Side-chain replacements in a minibinder against a Cryptosporidium TPR repeat protein

The target was a TPR repeat protein from Cryptosporidium, possibly a single domain of it.

Target sequence: MPDKDKEIKVLKMQLDSNLSIAYLKLQDYPNAIHYANKALEYESNNLKALHHKCIALFELSEYKQCVECADIALKVEPNNVVFKKVRYNALLKQKQYISKSKKIVSCTI

Starting binder sequence: SEEDRRELERLLRLAREAQRIIARLQREVAAEGPGSPETRRLARELDELMEEVDEQFRVVMRALAEANA

Predicted structure:
């Protein structure tokens, strides 16, 4: 019964998506990412799941992964201001980290 | 089959319960913050329930695969 199979997968995807939101509000960012990823296994371009994953990655200082996540979303909606802003802020944080590392090395020479 | 129907009904009951706990958790976070004792208790309860949901989901999906074979 392929129709039942799809129906049950949609139910599970919706539940995993709701959990990702709940864990994001709990500030439990690893679990928020875990459940966002589970929802994305069913619908890889789900913008809601991608947004919450971006937020959680940013809060964990995983800026490279945050940019990658935002880029997936921008392929779906290229003019989405929310993802453009998240991407820009994550890139800025990445540059700040690299610049700080270079300054430390320079000071020790 | 009747067994498959029972397994699906169990999954739907577990999913509905998980949705109720999610709603309570969101209200507790709004009222008391994410670190309150009640919020942490609800998060643990939800975590345990989702283990049951995930197991039951696999049971149902296996049963559907067997019916289609």
């Amino acid at each position: 019964m392929p129709d039942k199979d799809k129906e049950i997968k949609v139910l599970k995807m919706q539940l995993d998506s709701n959990l990702s939101i709940a864990y994001l509000k709990l500030q439990d960012y690893p679990n928020a990412i875990h459940y966002a990823n589970k929802a994305l296994e069913y619908e890889s371009n789900n913008l809601k799941a991608l947004h919450h994953k971006c937020i959680a990655l940013f809060e964990l200082s995983e800026y490279k992964q945050c940019v990658e996540c935002a880029d997936i979303a921008l392929k779906v909606e290229p003019n989405n201001v929310v993802f453009k802003k998240v991407r820009y802020n994550a890139l800025l944080k990445q540059k700040q980290y690299i610049s700080k590392s270079k300054k430390i090395v320079s000071c020790t020479i | 089959s009747e067994e498959d129907r029972r397994e699906l009904e169990r999954l739907l009951r577990l999913a509905r319960e998980a949705q109720r706990i999610i709603a309570r958790l969101q209200r507790e976070v709004a009222a008391e913050g994410p670190g309150s004792p009640e919020t942490r208790r609800l998060a643990r309860e939800l975590d345990e329930l989702m283990e049951e949901v995930d197991e039951q989901f696999r049971v149902v999906m296996r049963a559907l695969a067997e019916a289609n074979a």

All structures and changes in binding described here were predicted by computation, and none was measured.

The Asp54→Glu variant's predicted binding paralleled that of the starting binder, which remained the running best. Asp54, in the binder's second helix, formed salt bridges with target Lys12 and Lys38 while lying near the like-charged target Asp16. Glutamate reproduced all of these relationships, suggesting that the site could accommodate an extra methylene group when the negative charge was preserved.

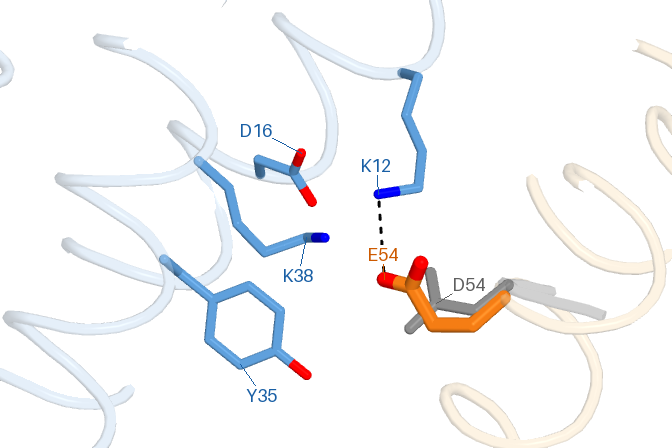
Binder Asp54→Glu beside target Lys12, Asp16, Tyr35 and Lys38, with the old side chain in gray, the new one in orange and target residues in blue. In every panel, a dashed line is a polar contact in that particular model; the text goes by what most predictions agree on, which may be fewer bonds.

Predicted binding improved after Leu25→Val + Phe57→Tyr, and this design became the running best. Valine in the first helix kept leucine's contact with target Leu26, and tyrosine in the second lay against target Ile8 and Lys12, as phenylalanine had. Elsewhere, binder Ala43 reached target Leu26 and binder Asp54 gained a hydrogen bond to target Tyr35, while binder Ala15 lost its packing against target Leu11. The helices may have settled slightly differently, but neither replacement could be credited individually.

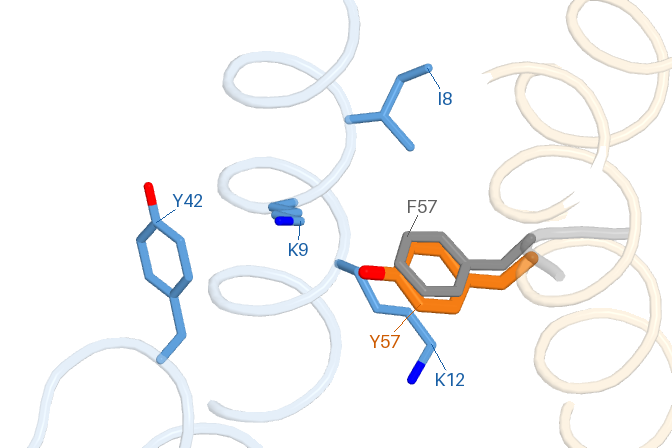
Binder Phe57→Tyr with target Ile8, Lys9, Lys12 and Tyr42.

Leu46→Gln was likely to be highly detrimental to binding relative to the running best, and was discarded. Leu46, in the binder's second helix, had nestled against target Leu19 and Tyr23. With glutamine, the binder could not be placed on the target with confidence. A polar amide was presumably a poor partner for this hydrophobic patch, where it would lose contact with water for little in return.

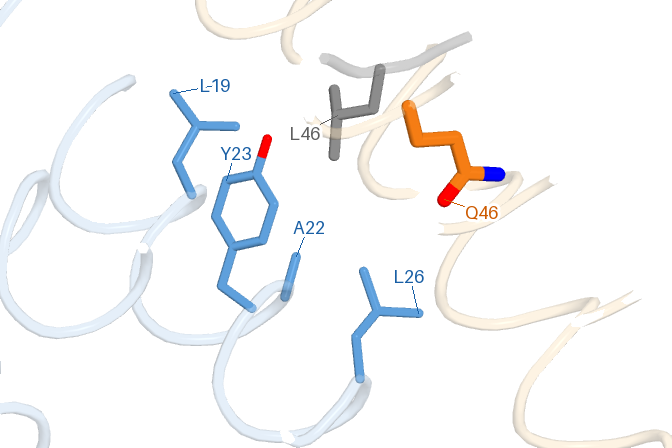
Binder Leu46→Gln, with the variant laid onto the earlier design's pose, beside target Leu19, Ala22, Tyr23 and Leu26.

The Gln19→Leu + Met50→Ile variant probably bound far less strongly, and the running best was retained. In the first helix, Gln19 had touched target Leu15 and hydrogen bonded to target Asn18; leucine touched both but could not form the bond. In the second helix, Met50 had spanned target Leu15, Leu19 and Tyr35, whereas the shorter, branched isoleucine missed Leu15. Binder Ala18 also lost contact with that leucine. Either the missing hydrogen bond or the poorer coverage of Leu15 could have been responsible.

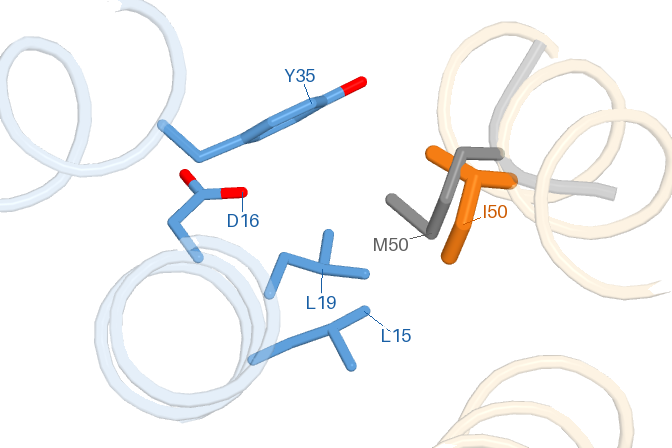
Binder Met50→Ile with target Leu15, Asp16, Leu19 and Tyr35.

The Asp54→Asn variant was predicted to underperform the running best by a wide margin and was not kept. In the running best, Asp54 made a salt bridge with target Lys12 and a hydrogen bond with target Tyr35. Asparagine, nearly identical in shape, hydrogen bonded to both but carried no charge. The salt bridge therefore appeared to be worth more than any relief from repulsion by target Asp16.

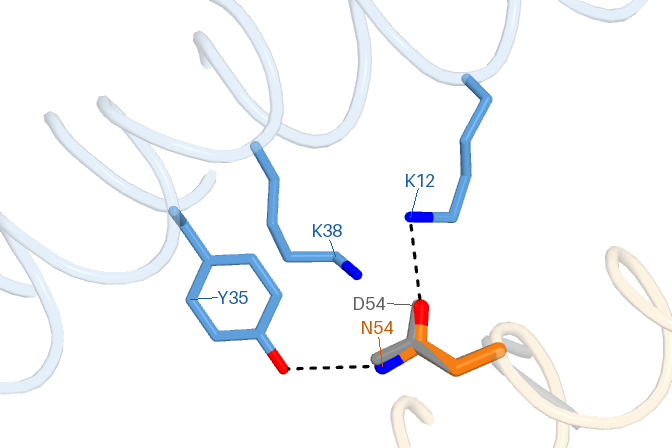
Binder Asp54→Asn with target Lys12, Tyr35 and Lys38.

Modelled binding deteriorated sharply after Met50→Tyr + Met61→Tyr, leaving the running best unchanged. Tyr50 kept methionine's partners and added hydrogen bonds to target Lys12 and Asp16. Further along the second helix, Tyr61 retained target Lys9 but lost Ile8. Binder Ala15 regained target Leu11, while binder Ala18 parted from target Leu15 and binder Asp54 from target Tyr35. Rigid rings may have fitted less well than flexible methionines despite the added hydrogen bonds, although the two effects were not separated.

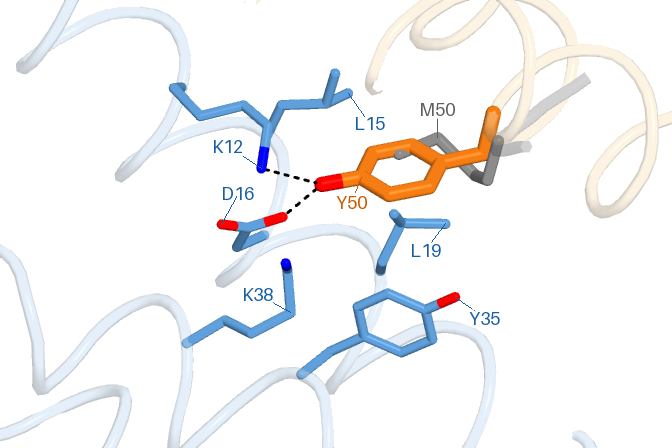
Binder Met50→Tyr with target Lys12, Leu15, Asp16, Leu19, Tyr35 and Lys38.

Leu46→Phe was expected to harm binding severely relative to the running best and was rejected. Where leucine had fitted against target Leu19 and Tyr23, phenylalanine gave no reliable model of the complex. Since this replacement remained hydrophobic, the result taken with that for glutamine suggested that the site required leucine's size and shape as well as its nonpolar character.

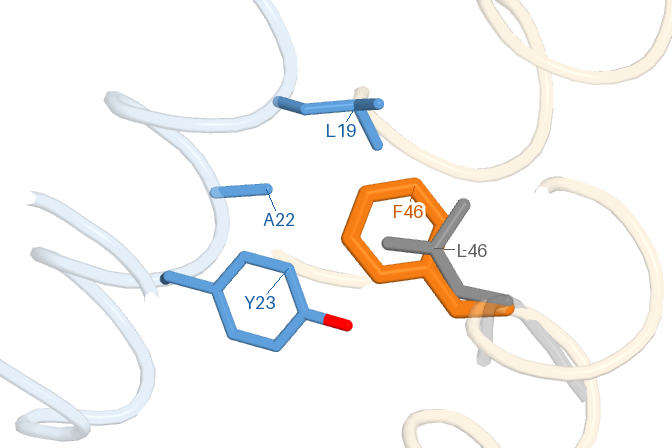
Binder Leu46→Phe with target Leu19, Ala22 and Tyr23.

The Asp54→Thr variant probably bound much more weakly than the running best and was set aside. Threonine only grazed target Lys12, replacing neither aspartate's salt bridge to that residue nor its hydrogen bond to target Tyr35. A short, neutral side chain apparently could not stand in for the carboxylate.

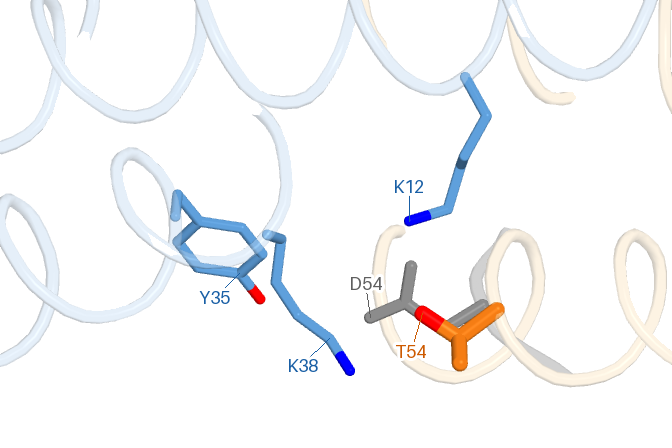
Binder Asp54→Thr with target Lys12, Tyr35 and Lys38.

Predicted binding of the Leu11→Ile + Tyr57→Leu variant fell far short of the running best, which was retained. Leu11, in the binder's first helix, had only brushed target Ile8, whereas Tyr57 had rested against both Ile8 and Lys12. No dependable binding arrangement emerged for the variant. Loss of the broad aromatic face was a plausible cause, but isoleucine, which is less favorable in helices than leucine, could also have contributed.

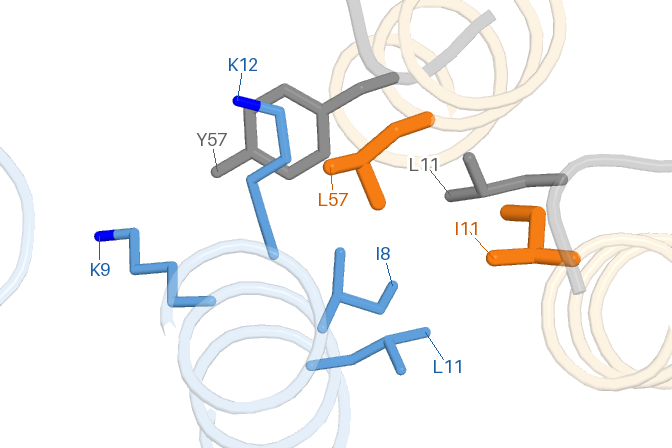
Binder Leu11→Ile + Tyr57→Leu with target Ile8, Lys9, Leu11 and Lys12.

Computed binding worsened greatly after Val25→Leu + Tyr57→Met, and neither replacement was kept. The restored Leu25 still met target Leu26, and Met57 touched target Lys9 in addition to Ile8 and Lys12. Binder Ala15 regained target Leu11, but binder Pro34, Ala43 and Asp54 lost their respective contacts with target Gln27, Leu26 and Tyr35. Methionine thus reached more residues without evident benefit. This was consistent with a preference for a ring at position 57, though the return to Leu25 may have accounted for part of the decline.

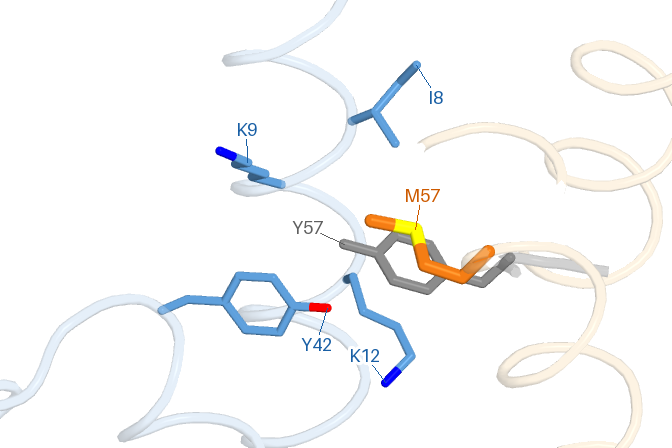
Binder Tyr57→Met with target Ile8, Lys9, Lys12 and Tyr42.

Leu46→His + Leu64→Phe was likely to be very damaging to binding, so the running best stood. Leu46 had covered target Leu19 and Tyr23, while Leu64, near the end of the second helix, had made only glancing contact with target Asp5 and Ile8. The variant's position on the target was uncertain. Given the earlier results at position 46, the polar histidine ring was the more likely cause, but Phe64 was not examined alone.

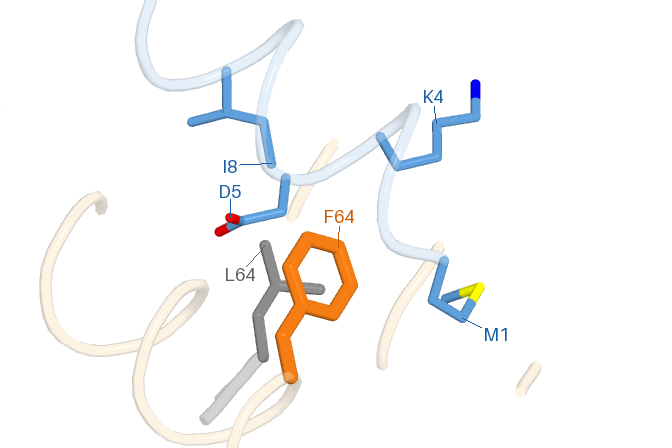
Binder Leu64→Phe with target Met1, Lys4, Asp5 and Ile8.

The Met50→Arg + Tyr57→Glu variant probably bound far less strongly and was dropped. The binder adopted a different pose, in which neither new side chain made lasting contact with the target. Met50 had covered target Leu15, Leu19 and Tyr35, and Tyr57 had covered target Ile8 and the side chain of Lys12. Placing charges on these largely nonpolar surfaces presumably made the original arrangement too costly.

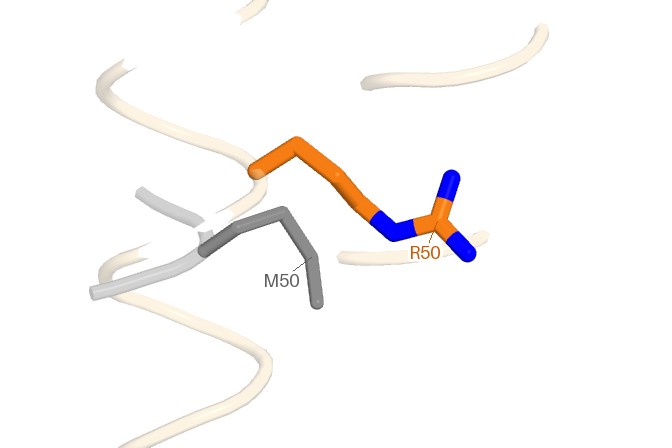
Binder Met50→Arg, with the old binder laid onto the new pose and no target residue close enough to be drawn.

The Asp54→Gln variant's modelled binding lagged far behind the running best, and it was not carried forward. Glutamine made a hydrogen bond to target Lys12 in place of the salt bridge, and the bond to target Tyr35 disappeared. The similarly sized glutamate had been tolerated in the starting binder, whereas asparagine, threonine and glutamine all fared poorly, pointing to negative charge as the main requirement at this position.

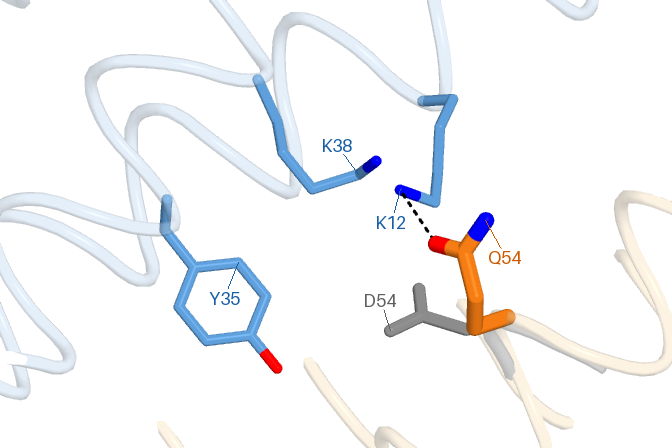
Binder Asp54→Gln with target Lys12, Tyr35 and Lys38.

Predicted binding declined after Leu11→Gln, and the running best was unchanged. Leucine had lightly touched target Ile8, and glutamine made a similarly marginal contact with target Lys12 instead. These contacts did little to explain the result. The leucine may have helped to shield the edge of the interface or to support neighboring binder side chains.

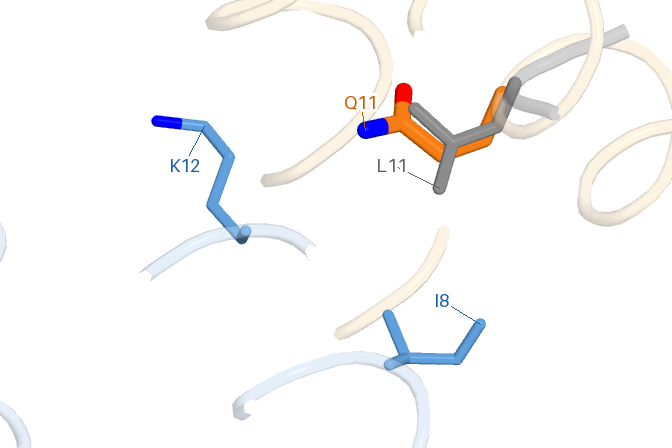
Binder Leu11→Gln with target Ile8 and Lys12.

Leu12→Tyr was likely to be beneficial for binding, and this design became the running best, with Val25 and Tyr57 carried along. Binder Leu12, in the first helix, had scarcely reached target Leu11. Tyrosine packed against that leucine and formed a hydrogen bond with target Glu7. Its longer side chain apparently suited a site where a nonpolar surface for the ring lay next to an acceptor for the hydroxyl group.

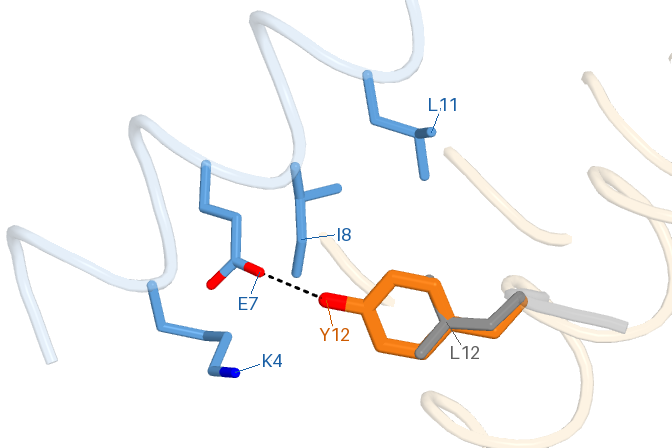
Binder Leu12→Tyr with target Lys4, Glu7, Ile8 and Leu11.

The Leu8→Val + Ala15→Leu variant probably bound about as strongly as the running best and did not replace it. Both positions lay in the binder's first helix. The smaller Val8 kept target Ile8 but lost Lys4, while the larger Leu15 packed against target Leu11, which alanine had only skimmed. Binder Tyr12 and Val29 picked up target Ile8 and Leu26, respectively; binder Leu64 shifted from target Lys4 to Met1, and binder Val60 left target Ile8. The gains and losses may have offset one another.

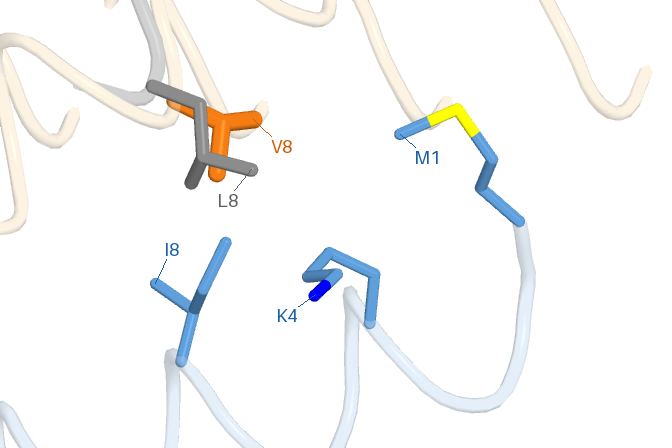
Binder Leu8→Val with target Met1, Lys4 and Ile8.

The Asp47→Ala variant's predicted binding was on a par with the running best, which was kept. Asp47, in the second helix, had hydrogen bonded to target Tyr23 but sat near the like-charged target Asp28. Alanine made only faint contact with Tyr23. Binder Val29 gained target Leu26, while binder Leu46 lost target Tyr23 and binder Met50 and Asp54 both lost target Tyr35. Removing the repulsion may have compensated, or these tyrosine contacts may have contributed little.

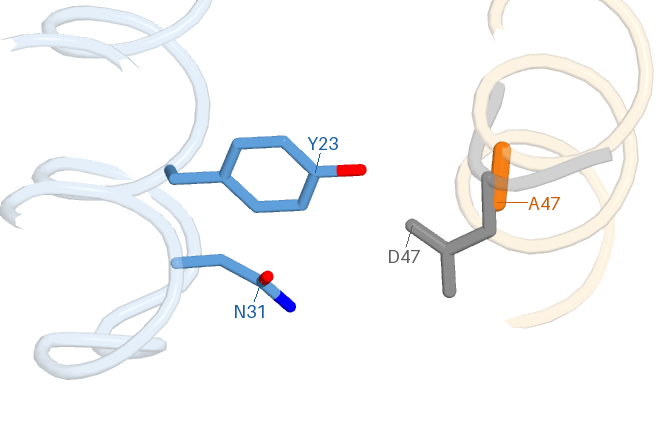
Binder Asp47→Ala with target Tyr23 and Asn31.

The best design overall carried Leu12→Tyr + Leu25→Val + Phe57→Tyr. Its predicted binding was far better than that of the starting binder, and its interface was modelled with confidence.

Final binder sequence: SEEDRRELERLYRLAREAQRIIARVQREVAAEGPGSPETRRLARELDELMEEVDEQYRVVMRALAEANA

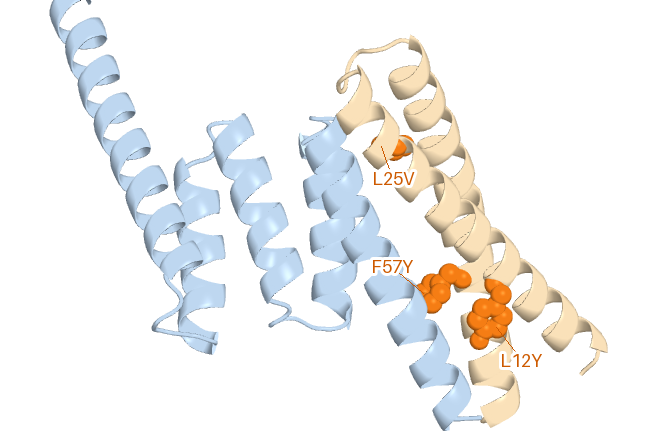
The whole final complex, with the target in pale blue, the binder in pale orange and the side chains that differ from the start as orange spheres.

Overall, the predictions favored two helices covering a hydrophobic strip formed by target Ile8, Leu11, Leu15, Leu19 and Leu26, with matched polar partners along its edges. The clearest preferences in the binder were leucine at position 46, against target Leu19, and an acidic residue at position 54, paired with target Lys12. Tyrosine was favored at binder position 12, where it engaged target Leu11 and Glu7. Evidence from paired replacements also supported an aromatic ring at binder position 57 over target Ile8 and Lys12, methionines at 50 and 61, glutamine at 19 to hydrogen bond with target Asn18, and valine at 25 beside target Leu26. Binder position 47 tolerated alanine, and positions 8 and 15 tolerated a joint redistribution of nonpolar bulk. The predictions disfavored polar or aromatic side chains at position 46, neutral ones at 54, glutamine at 11, and charges introduced together at 50 and 57. Additional contacts did not reliably improve a design, and appeared most useful when they left the existing packing and salt bridge intact.